# Shaping a minibinder against SsgB

The target is the sporulation-specific cell division protein SsgB from Streptomycetaceae: MPVAVSRPISVTLPESPYPHTPVTGQLRFDPALPYGVGLAFPPRRPGDQDIVWWFGRDLLAEGRHTPSGEGDVRVAPGADGRILVTLGSRTDRAVISAPAETVNAFLADTFAEVPPGTESAHLDLDPGLARLLA

The starting binder has 77 residues: SGDFYFKNEKNDEDLIQLFLFLAFASMYKQIDKADEESKKEIEELLDKLYNILKEKFDEIDERIEELYKKVKKKLKE

Predicted structure:
């Protein structure tokens, strides 16, 4: 039975006021929701839930090698072993610079649990969403 | 392809629609390499998931409706 995957990740926010200051987030994968990955950050206020950005596993994987995505989510290779993930619209945008090594290790773990092309056999919206909302 | 995202400050309905969108996007790509048996399996799953979506939600995100139609069209090519 496949298991959930999570991995801490140290990112920077190049379009922020502090573009070189590392921020610790978490990459998440739920095998019951096998088409997506989550990038989670602590909330601004204590007691609030984590802020999680969910987007396509395939998009993250492809964007490691070539600029990918044409809309609200874009993933592209960056300089110096970084991967750039751009989330949001023109007016509510986040650019996240992530270490490629951590992204690669995370994706390899997700591929071991749910191989690409086998996602449909693992999809289960009921328990997957219950875990995401807990 | 997977160019839609969700920031989870919201309800179950938005998350279900996001993950179904991501499933449809993956199916769209899989058709390129699918034989006729695999295309039939893709279409059966696509229609099953879309029916669930129509049953559970009064309003469906336009991007999901559009992607469903694109997958159906690509299956007939």

At the site, the binder's N-terminal loop makes backbone hydrogen bonds with SsgB's strands at V52, W54, D72 and V73. Helix 1 lies across target L33, Y35 and W54, reaching toward target acids D58, E62 and E119. Helices 1 and 2 also meet SsgB's leucine-rich C-terminal tail.

All structures and effects on binding here come from a structure prediction model, so they are plausible guesses, not measurements. Residues belong to the binder unless assigned to the target, and each round starts from the running best.

## The N-terminal loop and the central patch

Round 1 pairs N8→W with A23→Y. Loop residue N8 shares a backbone hydrogen bond with target V52, and A23 in helix 1 touches target Y35. Predicted affinity is lower, and the starting design stays. The variant has no reliable placement; crowding by either large ring is a possible cause.

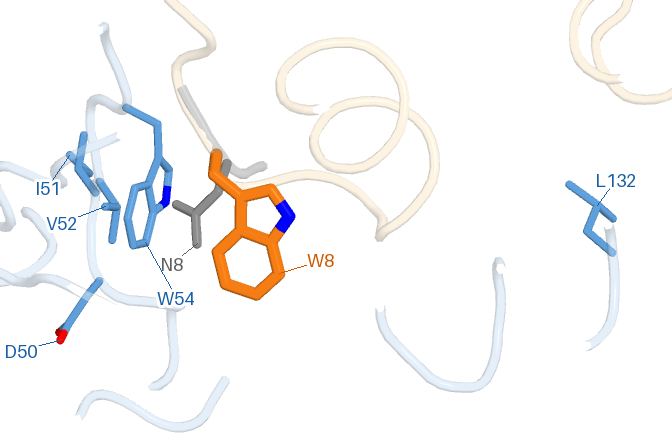
N8→W near target D50, I51, V52, W54 and L132, with the old side chain gray, the new one orange and target residues blue. Each close-up shows one of several predicted models, with close polar atoms joined by dashes; only those that persist from model to model count as bonds in the text.

Round 2 makes F19→N in helix 1, where the phenyl ring lies against target L33, W54 and L132. Predicted binding is improved, making this the running best. The binder shifts, and N19 hydrogen-bonds to the backbone of target L33 and Y35, although D3 loses its strand pairing. A small amide probably satisfies backbone groups that a phenyl ring can only cover.

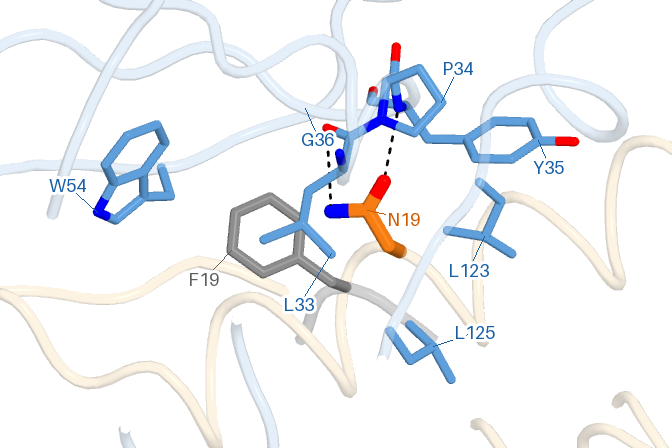
F19→N among target L33, Y35, G36 and W54.

In round 3, G2→F replaces a loop glycine that has no lasting target contact. Predicted binding is essentially unchanged, and G2 stays. The ring finds no steady partner either, which likely explains the result.

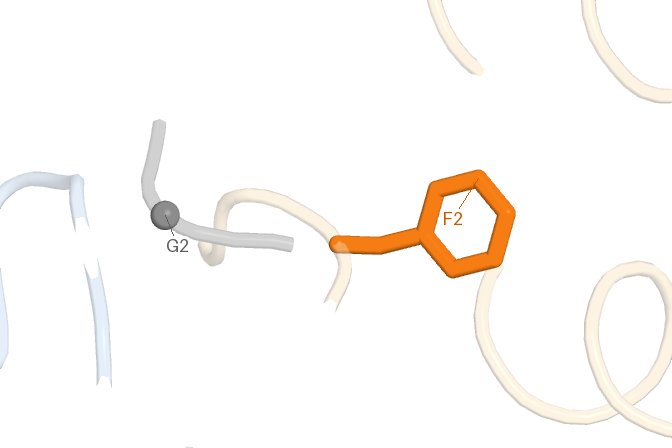
G2→F, with the old binder overlaid on the new pose and no target residue near enough to draw.

Round 4 combines G2→T at that free position with K56→H in helix 2, where the lysine touches target L129. Computed binding holds about level, and neither is kept. In a shifted pose, T2 grazes target L13 and S16, while H56 adds target L133. F6 gains strand contacts as Y5 loses them, perhaps an even trade.

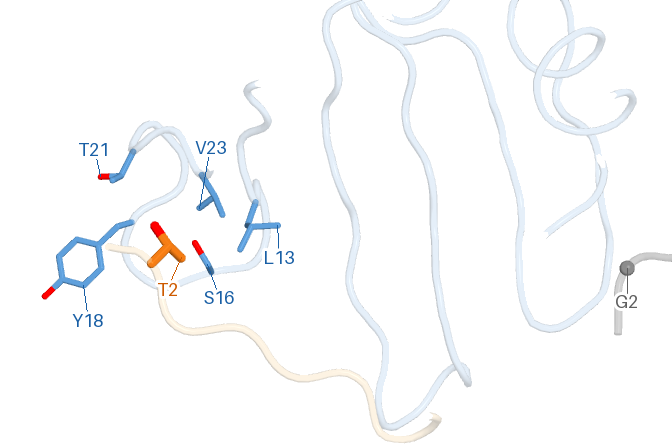
G2→T near target L13, S16 and Y18, with the old binder overlaid on the new pose.

Round 5 tries E9→I in the loop and S26→Y in helix 1. E9 only brushes target D50, V52 and W54, as S26 does target Y35. The pair is computed to be roughly neutral and is set aside. I9 rests on target W54, and Y26 meets target Y35 and D58 and hydrogen-bonds to the backbone of target G117. Contacts lost by I16 and N19 may offset these gains.

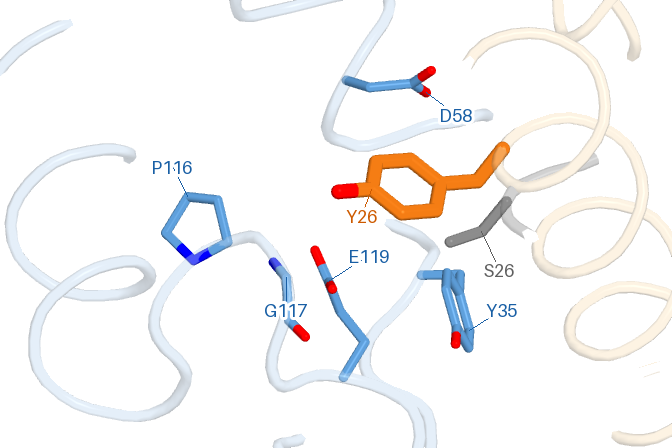
S26→Y beside target Y35, D58, G117 and E119.

## The inner face of helix 1

Round 6 brings I16→V, L18→V and A23→H. I16 touches the target's tail at L125, G128 and L129, L18 meets target W54 and F55, and A23 meets target Y35. Predicted affinity is far lower, so all are dropped. No dependable pose emerges. Valine's shorter reach and poorer fit in helices could contribute, as could the histidine.

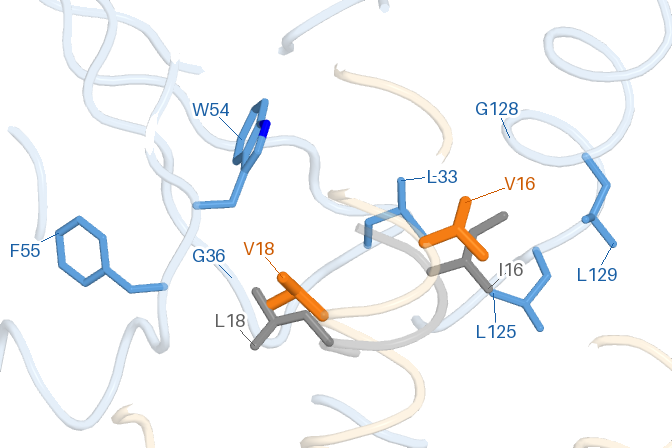
I16→V and L18→V with target W54, F55, L125 and L129.

Round 7 tests N19→L and L22→M. N19 bonds to the backbone of target L33 and Y35, and L22 leans on that same tyrosine. Computed binding goes down sharply, leaving the running best in place. The pose is uncertain, but leucine's side chain cannot make the amide's hydrogen bonds, a plausible part of the loss.

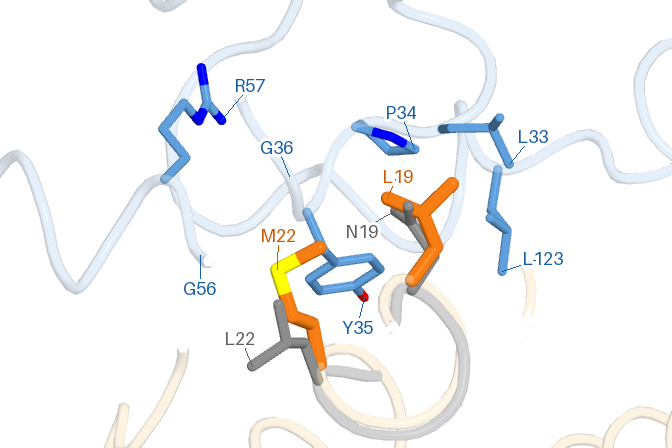
N19→L and L22→M near target L33, Y35 and G56, with the variant overlaid on the earlier pose.

Round 8 joins L18→V, at the contact with target W54 and F55, to N19→R, at the contact with target L33 and Y35. The pair is expected to hurt greatly and is discarded. Again the binder cannot be placed with confidence. Arginine is polar but may be too long for this niche, and the valine may share the blame.

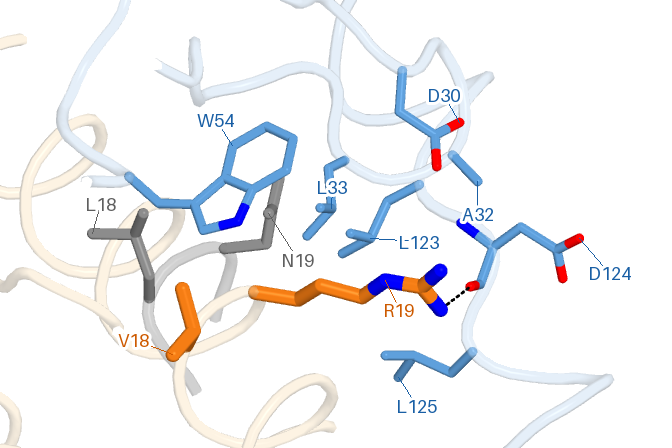
N19→R and L18→V with target L33, W54, L123 and L125.

Round 9 introduces E13→H, L15→F and L22→W. E13 touches target L132, L15 target L33 and W54, and L22 target Y35. Predicted binding is reduced, and none is retained. H13 now just skims its partner, F15 keeps the same neighbors, W22 adds target G56, and I16 loses target L125. The larger rings may seat the helix less well.

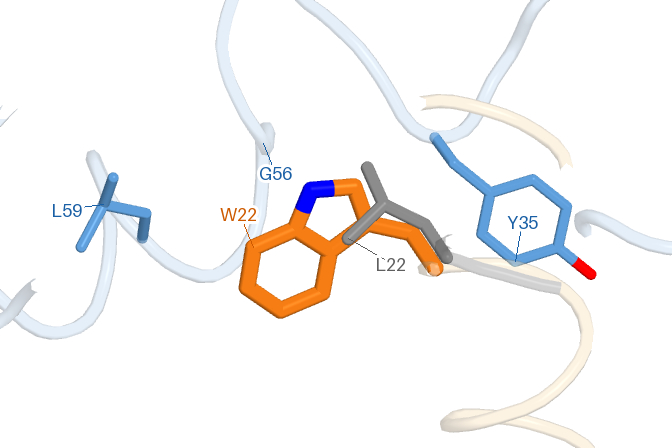
L22→W beside target Y35, G56 and L59.

## The strand edge

Round 10 makes Y5→H, changing a loop residue that lies against target W53, D72, V73 and G88. Predicted affinity is about the same, and Y5 stays. Of these partners, H5 keeps only target D72, so the tyrosine's broad contact apparently adds little.

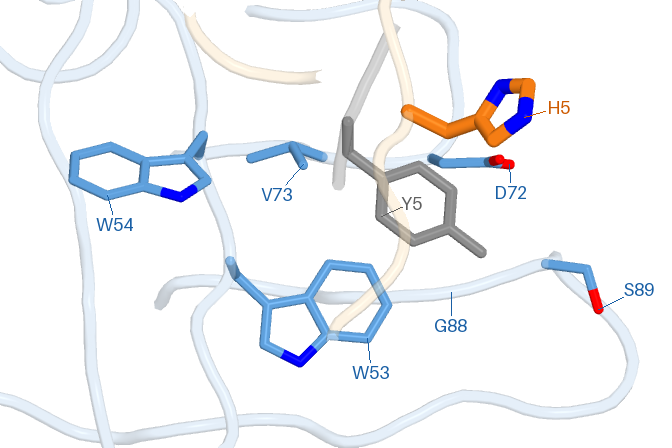
Y5→H among target W53, D72, V73 and G88.

Round 11 couples G2→L, at a position without steady contacts, to L22→I, against target Y35. The combination is computed to be unfavorable and is dropped. L2 stays free and I22 adds target F55, but the binder shifts, and F6 and N8 lose their backbone bonds to target W54 and V52. Since position 2 tolerates other residues, the β-branched isoleucine is the likelier cause.

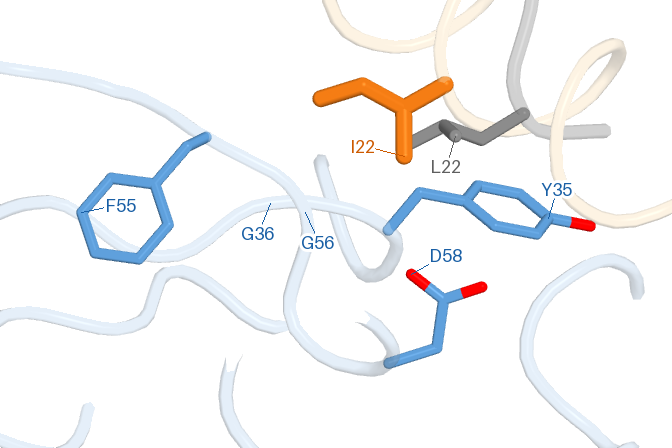
L22→I near target Y35, F55 and G56.

In round 12, F6→L accompanies L49→Y. F6 pairs its backbone with target W54, and L49 in helix 2 touches target L123. Predicted affinity is higher, and both enter the running best. The new residues keep those same interactions, so the contacts do not explain the gain.

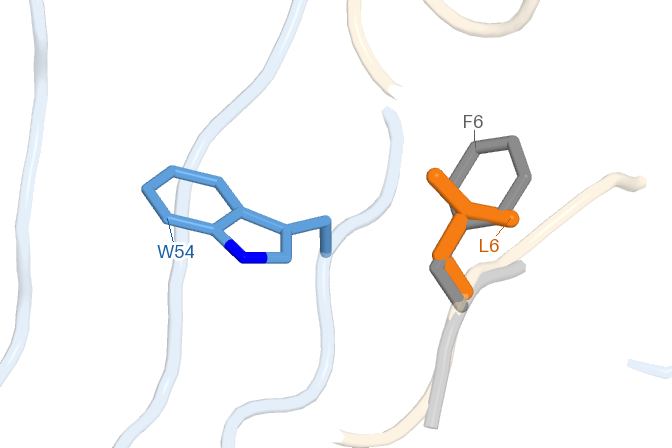
F6→L beside target W54.

## The acidic rim and the tail

Round 13 makes F4→P and S26→K. F4 has only glancing contact with target W54, F55 and V73, and S26 with target Y35 and D58. Computed binding goes up, so both carry forward. P4 remains marginal, while K26 lies on target Y35 and forms salt bridges with target D58 and E119. Complementary charge is the likely benefit, though proline may also stiffen the loop.

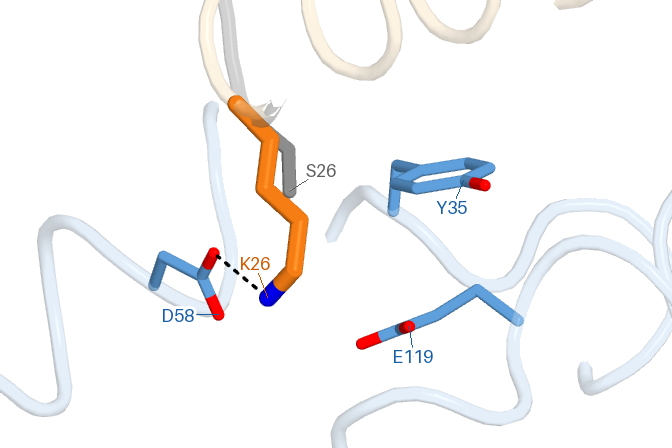
S26→K with target Y35, D58 and E119.

Round 14 combines D12→P, A23→K and L45→E. D12, early in helix 1, touches target P127 and forms a salt bridge with target R131. A23 touches target Y35, and L45 in helix 2 touches target S120. Together they are expected to help, and all join the running best. P12 keeps target P127 but loses the salt bridge, K23 hydrogen-bonds to target Y35 and S120, and E45 bonds to that serine too. Giving these hydroxyl-bearing residues polar partners may be the advantage, but no substitution is tested alone.

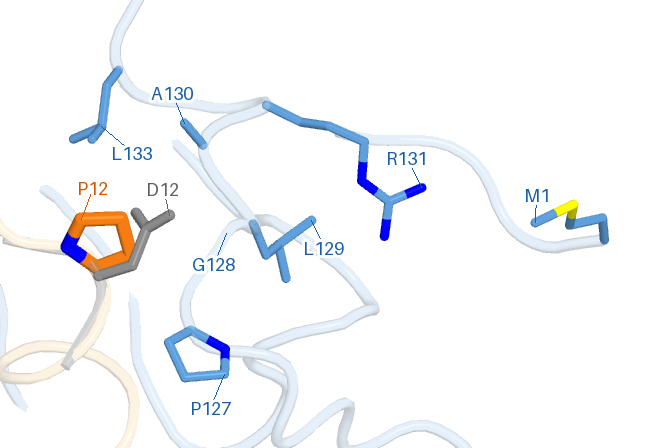
D12→P near target P127, G128 and R131.

## Across the loop and helix 1

Round 15 tests K10→F, where the loop lysine rests against target Q49. Predicted binding is reduced, and K10 stays. F10 finds no lasting contact, and D3 loses its backbone bond to target V73. A flexible, polar side chain probably suits this polar edge better than a ring.

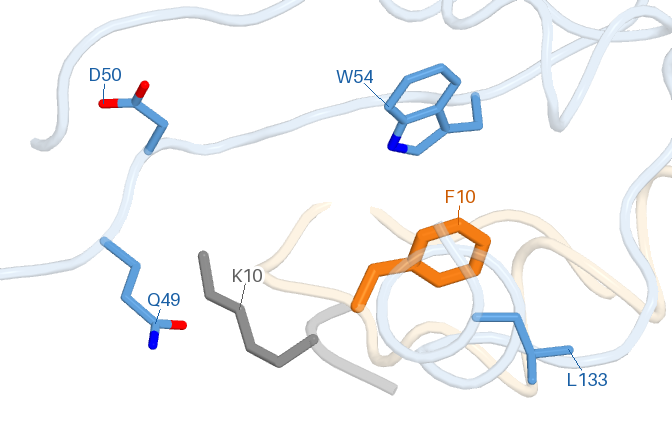
K10→F with target Q49, D50, W54 and L133.

Round 16 pairs Y5→I with K26→E. Y5 covers target W53, D72, V73 and G88, while K26 bridges target D58 and E119. The pair is computed to be strongly unfavorable and is rejected. I5 preserves most of the packing, but E26 puts a negative charge beside target E119. Because position 5 tolerates histidine, the charge reversal is the stronger suspect.

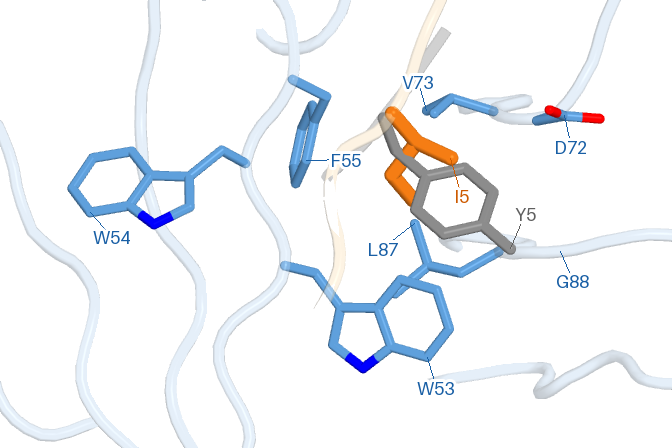
Y5→I among target W53, D72, V73 and L87.

Round 17 brings N8→Y and K23→I. N8 touches target I51 and pairs with the backbone of target V52, while K23 hydrogen-bonds to target Y35 and S120. Predicted affinity is much lower, and neither is kept. The binder takes a different pose, with Y8 lacking steady contact and I23 against target Y35 and L123. Lost hydrogen bonds at either position could be responsible.

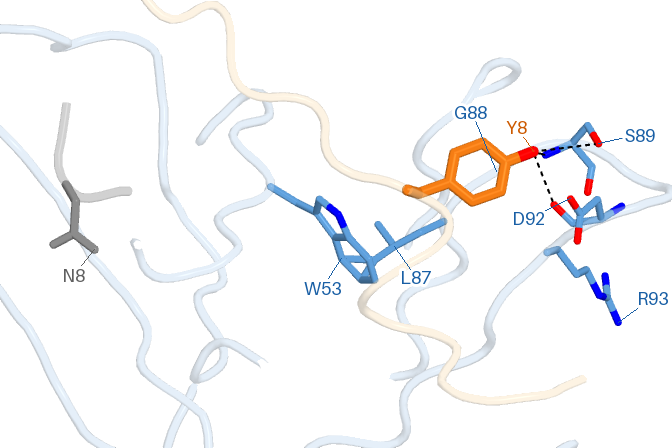
N8→Y near target W53, L87 and S89, with the old binder overlaid on the new pose.

In round 18, L18→F and L22→F enlarge the residues touching target W54 and target Y35 and G56, respectively. Computed binding goes down steeply, so the leucines remain. F22 adds target G36 and F55, but F18 loses its footing and E45 its bond to target S120. The rings probably fit this face less well than leucines do.

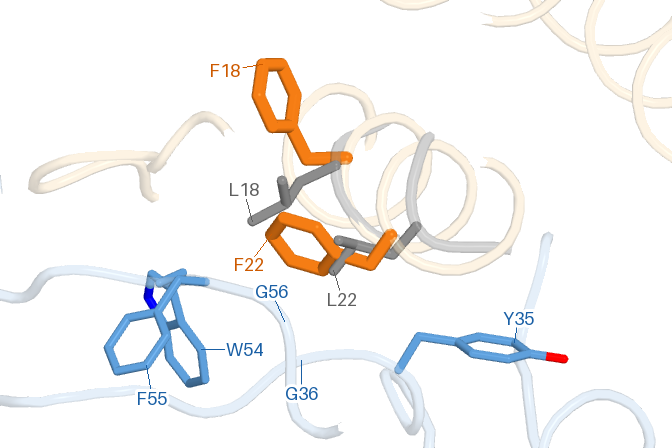
L22→F and L18→F with target Y35, G36, W54, F55 and G56.

Round 19 tries N19→I and K26→H. By now N19 bonds to the backbone of target Y35 and G36, and K26 still bridges target D58 and E119. The pair is expected to hurt and is not adopted. I19 only touches target L33, while H26 meets target Y35 and hydrogen-bonds to target D58. Losing the amide's bonds, the salt bridges or both likely accounts for the drop.

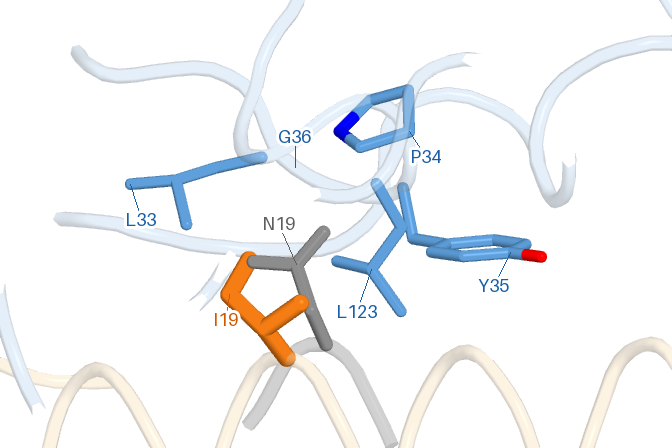
N19→I among target L33, Y35 and G36.

## What SsgB asks of a binder

The best design comes from round 14 and carries F4→P, F6→L, D12→P, F19→N, A23→K, S26→K, L45→E and L49→Y. Its predicted affinity is far higher than the starting design's, and its interface is modelled with confidence.

Its sequence is: SGDPYLKNEKNPEDLIQLNLFLKFAKMYKQIDKADEESKKEIEEELDKYYNILKEKFDEIDERIEELYKKVKKKLKE

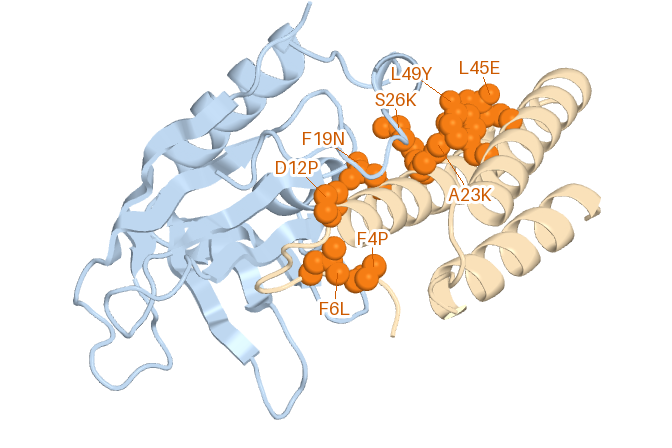
The final complex, with the target pale blue, the binder pale orange and side chains that differ from the start as orange spheres.

The predictions favor a helix 1 that combines modest hydrophobic side chains with well-placed polar ones. L15, L18 and L22 cover the patch around target L33, Y35 and W54, while I16, L20, Y49 and I52 meet the tail at target L125. The clearest single preference is asparagine at position 19, within hydrogen-bonding reach of the target backbone.

At the rim, they favor lysines at 26 and 29 facing target D58, E119 and E62, and hydrogen-bonding side chains at 23 and 45 around target S120. This evidence comes from combined substitutions, and K29 is never varied. In the loop, they favor preserving the backbone pairing of positions 3, 6 and 8 with the target's strands, along with lysine at 10. Positions 2 and 5 appear more forgiving.

The predictions argue against hydrophobic or long residues at 19, negative charge at 26 and aromatic rings at 8 or 10. Every variant replacing L18 or L22 also has lower predicted affinity, though always alongside other changes. Overall, they reward matched hydrogen bonds and charges more consistently than added bulk.